Designing a nanobody against a gamma-glutamylcyclotransferase family protein

Let's begin with a methionine. It sits on a loop of our target, a gamma-glutamylcyclotransferase family protein from Bacillaceae, offering a flexible, greasy side chain right next to a charged aspartate.

Here is the target's sequence: MDKVHRKFFIAYGSLMNVDKMVQVCPESYVFGWGSIQDFELEGRALENLKSSAGCNVPVVLYSITAEDEIELASFFDLEVYRKVELNVILTDVNDMVAPYSADYYREGIKGLVYIMKHGKMVNRSPRLLVILLNFLL

And here is our starting nanobody: QVQLQESGGGLVEAGGSLRLSCLGSGLTSSFEQVGWFRQAPGKEREFVASILSRSGSTNYADSVKGRFTISRDNAKNTVYLQMSSLKPEDTAVYYCAGLLVGRQKVWGQGTQVTVSS

The two are predicted to dock like this:
């Protein structure tokens, strides 16, 4: 039996919606739900995480394949976004995919997330902006 | 109202086979994942197998890999668990569960599987 190597992806804002996420990443599934510490959600047409001491952002932690990661890289405008790794403290875990572990709740889990590069302008493409607005609406 | 109903449990000799069914009105595209759990007397409920609704990708607990197969029949709104090479330690109440969009989980009532040595 072959095993698929998977990574964790942190979704905030619109990609927390599983229907939207599966359209981008067909093999993705929810691993758990939680938050990122010391950030707040910002943005209008394009979403972002901004450092903010004492604030928390609710997120969904997805398990994704390498092919899903390629689709995410195509979905995000890499002139605007950079891929980083952040720690998520889980409040609940999808027990259809993970055995119980107290460590998810205490120590958290690292995942990939896209945040805006400092000082970057929003992409001026009208088509990309319309696509993002449809996801938000 | 979304409800799940398991069937196919029973008594079987070690080494035998059994197929469980999970039927759900509204089971079709409403669930992102459907899976099976089991609980033996005096033990905690444990994951057995799951299937993603869109892709059909499957996951299995290590204890059942190679012996159990989860599958779905979209036309019948049914998810199956084919169990082969059954062992006495597979004896448990088996529960079907569905994960709805928005992280709600729906459980069936359970079906007893007893494997005699």
């Amino acid at each position: 039996m072959d095993k698929v190597h998977r990574k964790f992806f942190i979704a905030y804002g619109s990609l927390m919606n599983v229907d939207k996420m599966v359209q981008v990443c067909p093999e993705s599934y929810v691993f758990g739900w939680g938050s990122i510490q010391d950030f707040e959600l910002e943005g209008r047409a394009l979403e972002n995480l901004k450092s903010s001491a004492g604030c928390n952002v609710p997120v969904v932690l997805y398990s994704i394949t390498a092919e899903d990661e390629i689709e995410l890289a195509s979905f995000f405008d890499l002139e605007v976004y950079r891929k980083v790794e952040l720690n998520v403290i889980l409040t609940d875990v999808n027990d259809m995919v993970a055995p119980y572990s107290a460590d998810y709740y205490r120590e958290g889990i690292k995942g990939l997330v896209y945040i805006m590069k400092h000082g970057k302008m929003v992409n001026r493409s009208p088509r990309l902006l319309v696509i993002l607005l449809n996801f938000l609406l | 109202q979304v409800q799940l109903q398991e069937s196919g449990g029973g008594l079987v000799e070690a080494g035998g086979s059994l197929r469980l069914s999970c039927l759900g009105s509204g089971l079709t595209s409403s669930f992102e994942q459907v899976g099976w759990f089991r609980q033996a007397p005096g033990k905690e409920r444990e994951f057995v197998a799951s299937i993603l609704s869109r892709s059909g990708s499957t996951n299995y607990a290590d204890s059942v890999k190679g012996r159990f197969t989860i599958s779905r029949d979209n036309a019948k709104n049914t998810v199956y668990l084919q169990m082969s090479s059954l062992k006495p330690e597979d004896t448990a109440v088996y529960y079907c569960a569905g994960l709805l969009v928005g992280r709600q989980k729906v459980w069936g009532q359970g079906t007893q599987v007893t494997v005699s040595s």

Numbering runs sequentially along each chain, without an antibody scheme, and our methionine is the target's Met96. Its loop also carries Asn94, Asp95 and Val97. Nearby strands supply Tyr29, Val30 and Trp33, and a helix adds Val18, Asp19 and Val22.

Each mutant is built on the running best and compared with it. All the structures are computer predictions, and every effect is calculated from the modelled interface rather than measured.

The first mutant changes the binder's Glu32 to Tyr in CDR1 and Ser57 to Thr in CDR2. The predicted effect is strongly positive, and both edits carry forward. Glutamate rests against the target's Val18, while tyrosine also reaches Val22, Tyr29 and Val30 and hydrogen bonds to the Val30 backbone. Threonine simply keeps serine's hydrogen bond to the target's Glu27. An aromatic ring plausibly suits this nonpolar patch better than an acid, but the edits arrive together, so we can't assign the credit.

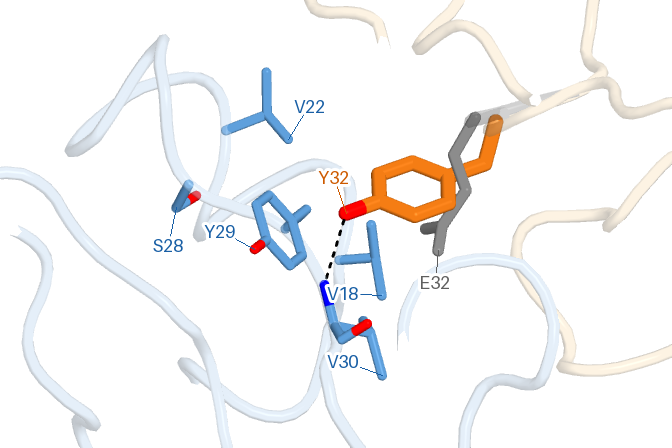
Glu32 to Tyr beside the target's Val18, Val22, Tyr29 and Val30, with the old side chain gray, the new one orange and target residues blue. Each close-up shows one of several predicted models, with close polar atoms joined by dashes; the text follows the consensus of the predictions, so the two can differ.

Next we change Ser50 to Trp in CDR2, with a negative predicted effect. Serine touches the target's Met96 and hydrogen bonds to its backbone. Tryptophan trades that for contact with Tyr29 and Val97, and the binder's framework residues Phe37 and Phe47 lose the target's Asp95 and Met96, respectively. The big ring probably crowds the loop, and we keep serine.

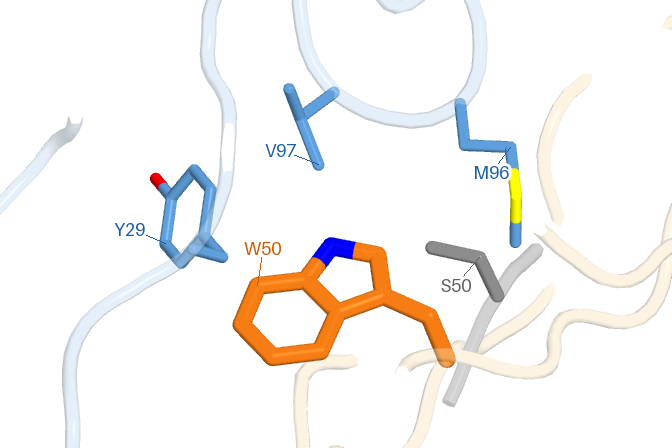
Ser50 to Trp, with the target's Tyr29, Met96 and Val97.

Now take Gly98 to Ile in CDR3. Here the predicted effect is positive, giving us a new running best. Both residues only graze the target's Met96, so direct contact doesn't explain the gain. The pose shifts, though. The binder's Gln33 finds the target's Val30 backbone and its Leu52 meets Met96 and Val97, while its Tyr32 lets go of Val18 and Val30. Perhaps replacing a flexible glycine steadies CDR3.

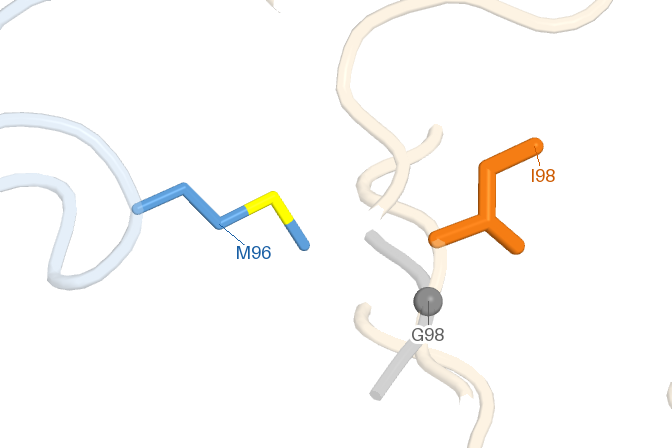
Gly98 to Ile, with the target's Met96.

On that background, Ser50 to Phe has a strongly negative predicted effect. This mutant has no reliable placement on the target, so we have no new contacts to read. Phenylalanine lacks the hydroxyl that serine offers the target's Met96 backbone, and it may also be too large.

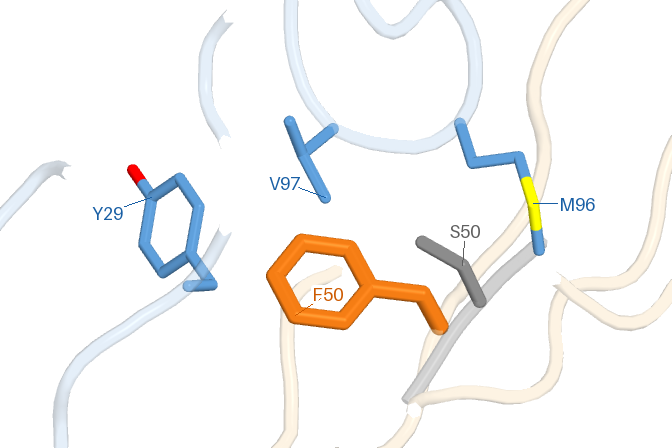
Ser50 to Phe near the target's Tyr29, Met96 and Val97.

What about exchanging basic residues in CDR3, Arg103 to Lys and Lys105 to Arg? The predicted effect is about neutral, and the running best stands. Either residue at 103 lies against the target's Trp33 and forms a salt bridge with Asp92. At 105, arginine keeps the bridge to the target's Asp95, gives up Met96 and adds a hydrogen bond to Asn94. With the charges preserved, the exchange seems to matter little.

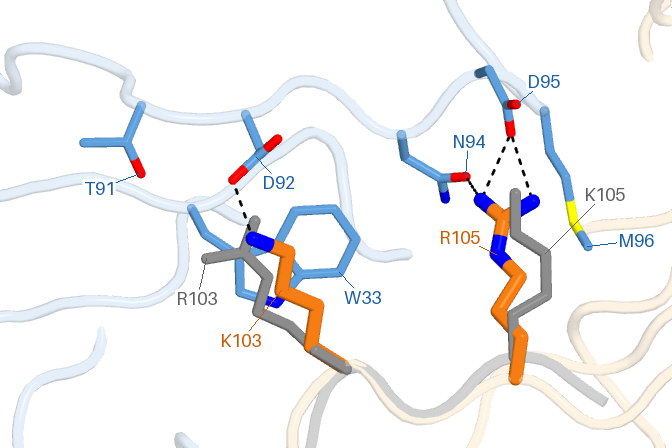
Arg103 to Lys and Lys105 to Arg, with the target's Trp33, Asp92, Asn94 and Asp95.

Staying in CDR3, we change Val101 to Leu, and the prediction is negative. Valine has no consistent partner here, whereas leucine reaches the target's Val18. An added nonpolar contact sounds helpful, so the contacts leave this result unexplained.

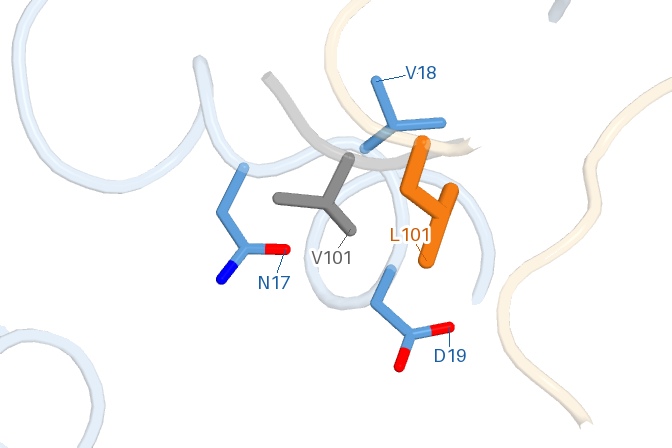
Val101 to Leu beside the target's Asn17, Val18 and Asp19.

Back in CDR2, Ser50 to Met comes out strongly negative in the prediction. Methionine still touches the target's Met96, but the backbone hydrogen bond goes, and the binder's Leu52 comes away from Met96 and Val97. So even a flexible replacement fares badly, which suggests that serine's hydroxyl, its small size, or both are what count.

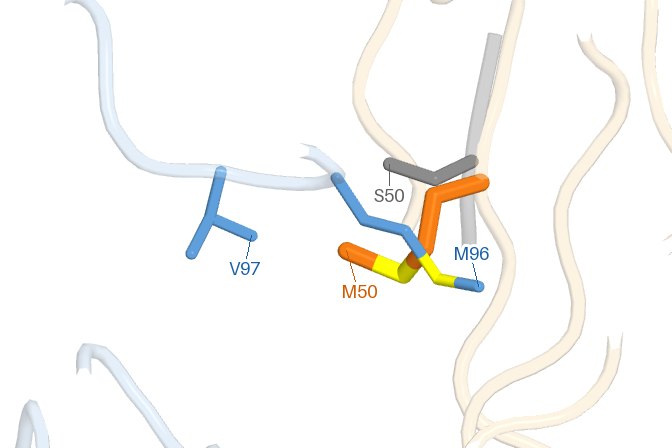
Ser50 to Met, with the target's Met96 and Val97.

For Val101 to Gly, the predicted effect is essentially neutral, and valine stays. Glycine just brushes the target's Val18, and valine has no steady contact to lose. This side chain appears to contribute little in the current pose.

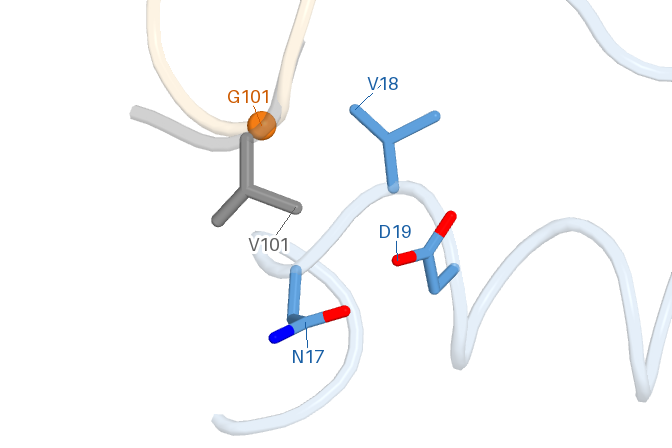
Val101 to Gly near the target's Asn17, Val18 and Asp19.

Our next mutant is Asn59 to Tyr in CDR2, and its predicted effect is large and negative. Asparagine hydrogen bonds to the target's backbone at Met96 and Val97. Tyrosine instead leans on Tyr29 and Val97, and the binder's Leu52 loses its hold on the loop. My reading is that exposed backbone needs a well-placed polar partner, which the short amide provides and the long ring does not.

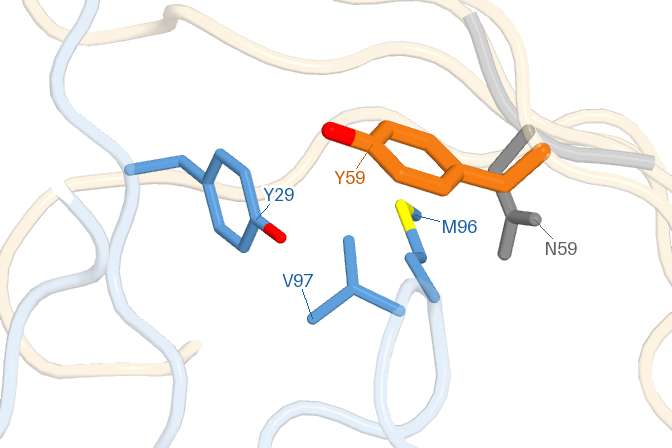
Asn59 to Tyr, with the target's Tyr29, Met96 and Val97.

Also in CDR2, Ser53 to Ile leaves the prediction about unchanged, so we don't carry it forward. Serine touches the target's Glu27, while isoleucine finds no lasting partner. The pose shifts, with the binder's Tyr32 regaining the target's Val18 and Val30 as the binder's Gln33 and Leu52 give up contacts. Those gains and losses may roughly cancel.

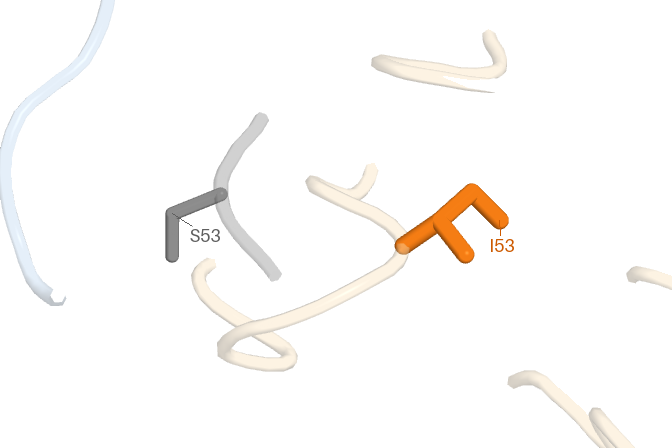
Ser53 to Ile, with the old binder laid onto the new pose.

Consider Leu99 to Thr in CDR3. The predicted effect is strongly negative. Leucine nestles against the target's Val30 and Trp33, but threonine only skims Met96, and the binder's Gln33 loses its hydrogen bond to Val30. A shorter, more polar side chain probably cannot cover that hydrophobic stretch of strand.

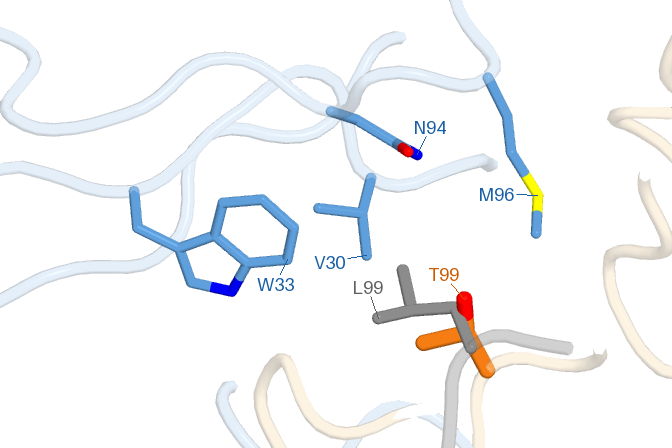
Leu99 to Thr beside the target's Val30, Trp33 and Met96.

In CDR1, we change Gln33 to Ile and get a large negative predicted effect. Glutamine lies along the target's Tyr29 and hydrogen bonds to the Val30 backbone. Isoleucine, whose side chain cannot make that bond, touches Met96 instead, and the binder's Ser50 and Leu52 stop packing there. The missing amide and the disturbed neighbours could both contribute.

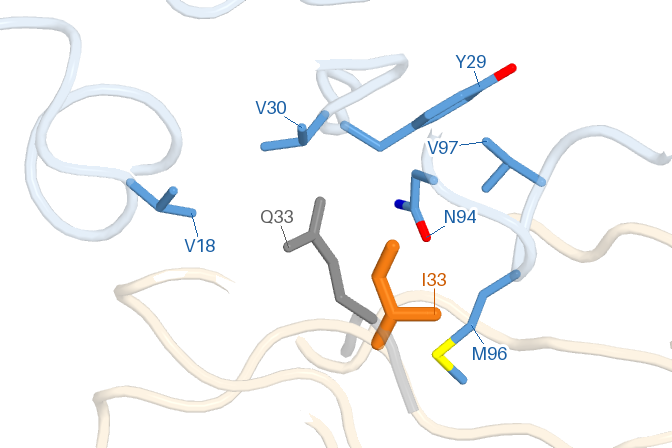
Gln33 to Ile, with the target's Tyr29, Val30 and Met96.

Now we pair Leu52 to Tyr in CDR2 with Val101 to Lys in CDR3. Together their predicted effect is strongly negative. Leucine spans the target's Tyr29, Met96 and Val97, whereas tyrosine keeps only Tyr29. Lysine, unlike the unengaged valine, forms a salt bridge with the target's Asp19. Lost packing on the loop may outweigh the new charge pair, but neither edit is tested alone.

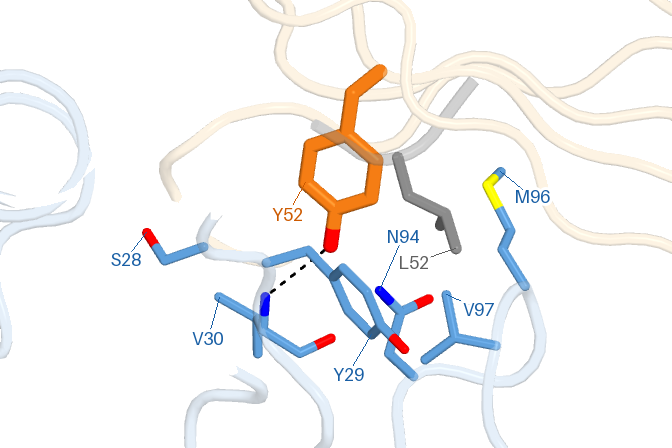
Leu52 to Tyr near the target's Tyr29, Met96 and Val97.

Another double mutant changes Leu99 to Glu and Arg103 to Glu, both in CDR3. The prediction is heavily negative, and no dependable pose emerges. In the running best, both positions touch the target's Trp33, and arginine pairs with its Asp92. We are presumably putting charge on a greasy surface and an acid beside an acid, though we can't separate those costs.

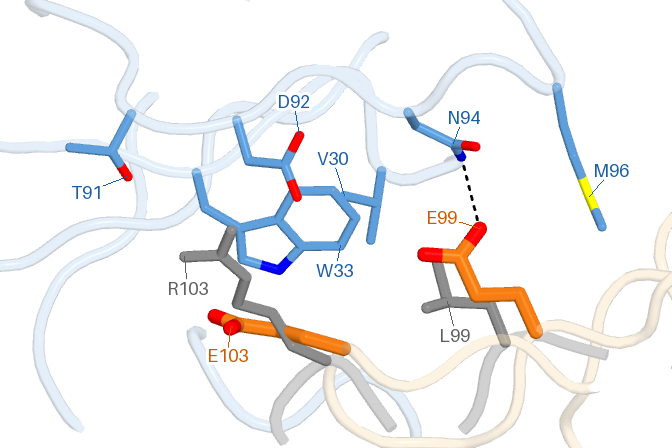
Leu99 to Glu and Arg103 to Glu, with the target's Val30, Trp33 and Asp92.

Ser50 to Trp returns, now with Ile98 in the binder, and this time the predicted effect is strongly negative. Tryptophan again swaps serine's hold on the target's Met96 for Tyr29 and Val97. The pose shifts, and the same framework contacts with the loop disappear. Seeing this on both backgrounds strengthens the case for a small, polar residue here.

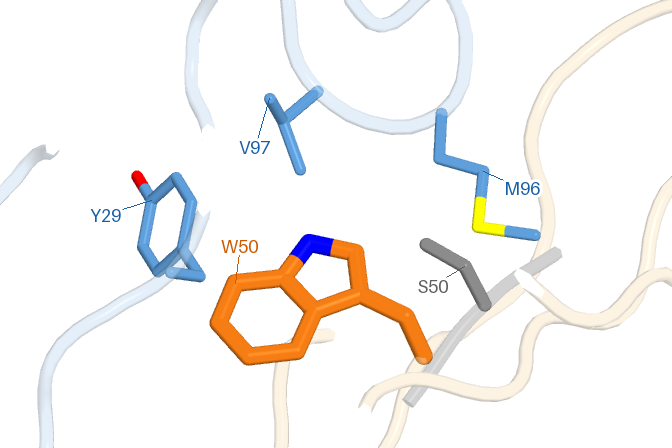
Ser50 to Trp beside the target's Tyr29, Met96 and Val97.

Then comes Arg103 to Leu in CDR3. Its predicted effect is positive, and it joins the running best. Arginine's salt bridge with the target's Asp92 goes, but leucine keeps Trp33 and adds Val30, and the binder's Val101 now reaches the target's Val18. Covering the hydrophobic strand seems to be worth more than the charge pair that arginine or lysine makes here.

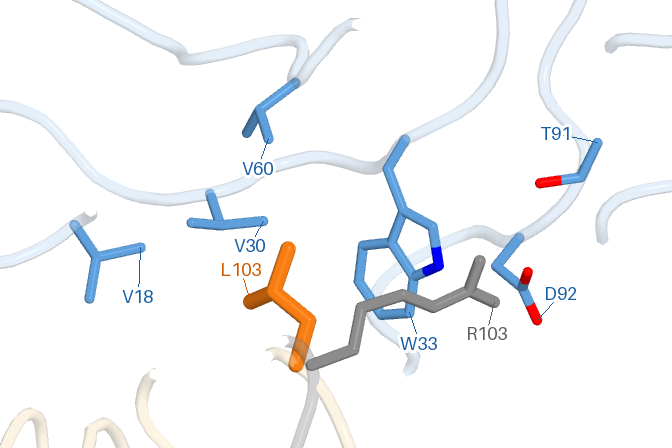
Arg103 to Leu, with the target's Val30, Trp33 and Asp92.

With Leu103 in place, we revisit Val101 to Leu, and the predicted effect is negative. This time valine touches the target's Val18 and leucine loses it. Leucine therefore does worse whether it gains or loses that contact, so the cause may lie elsewhere, perhaps in how CDR3 accommodates it.

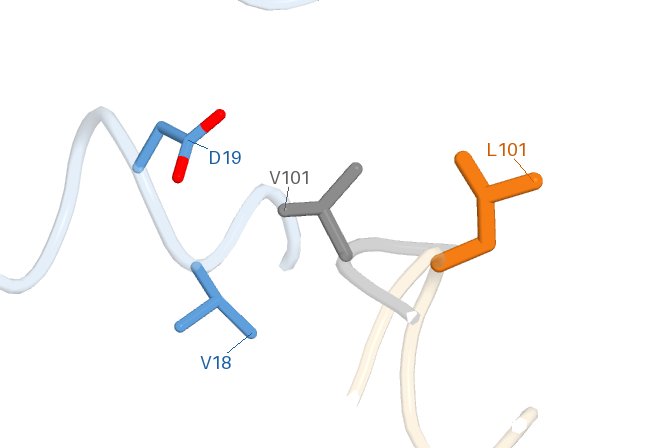
Val101 to Leu near the target's Val18 and Asp19.

That leaves our overall best, which carries Glu32 to Tyr, Ser57 to Thr, Gly98 to Ile and Arg103 to Leu. Against the start, the predicted effect is strongly positive, and the interface is modelled with confidence.

Here is its sequence: QVQLQESGGGLVEAGGSLRLSCLGSGLTSSFYQVGWFRQAPGKEREFVASILSRSGTTNYADSVKGRFTISRDNAKNTVYLQMSSLKPEDTAVYYCAILLVGLQKVWGQGTQVTVSS

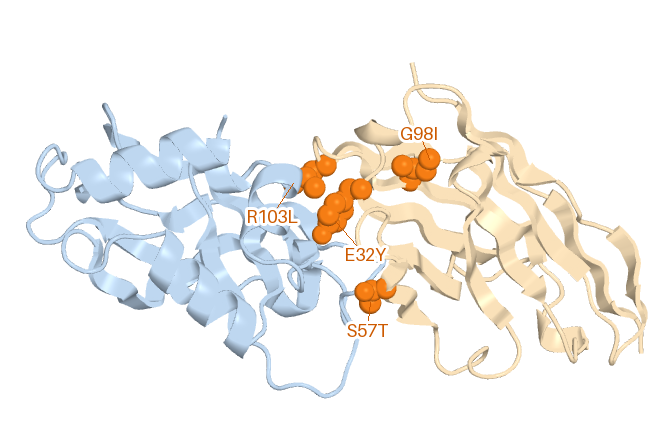
The whole final complex, with the target pale blue, the binder pale orange and the side chains that differ from the start as orange spheres.

So what does this target want? Around its Met96 loop, the predictions favor compact hydrogen-bonding side chains backed by aromatic packing. In the final model, the binder's Ser50 and Asn59 bond to the Met96 backbone and its Gln33 bonds to the target's Asn94. Its Phe37 and Phe47 cradle the methionine, and its Lys105 pairs with the target's Asp95.

Across the target's Val18, Tyr29, Val30 and Trp33, the predictions favor nonpolar cover, supplied by the binder's Tyr32, Leu52, Val101 and Leu103. They also favor isoleucine at 98 and leucine at 99, although neither is a main contact in the final model.

They disfavor bulk at binder position 50, replacing the amides at 33 and 59 with greasier groups, polar residues at 99, and side chains larger than valine at 101. In short, the predictions favor keeping the hydrogen bonds to the methionine loop while covering the hydrophobic strand beside it.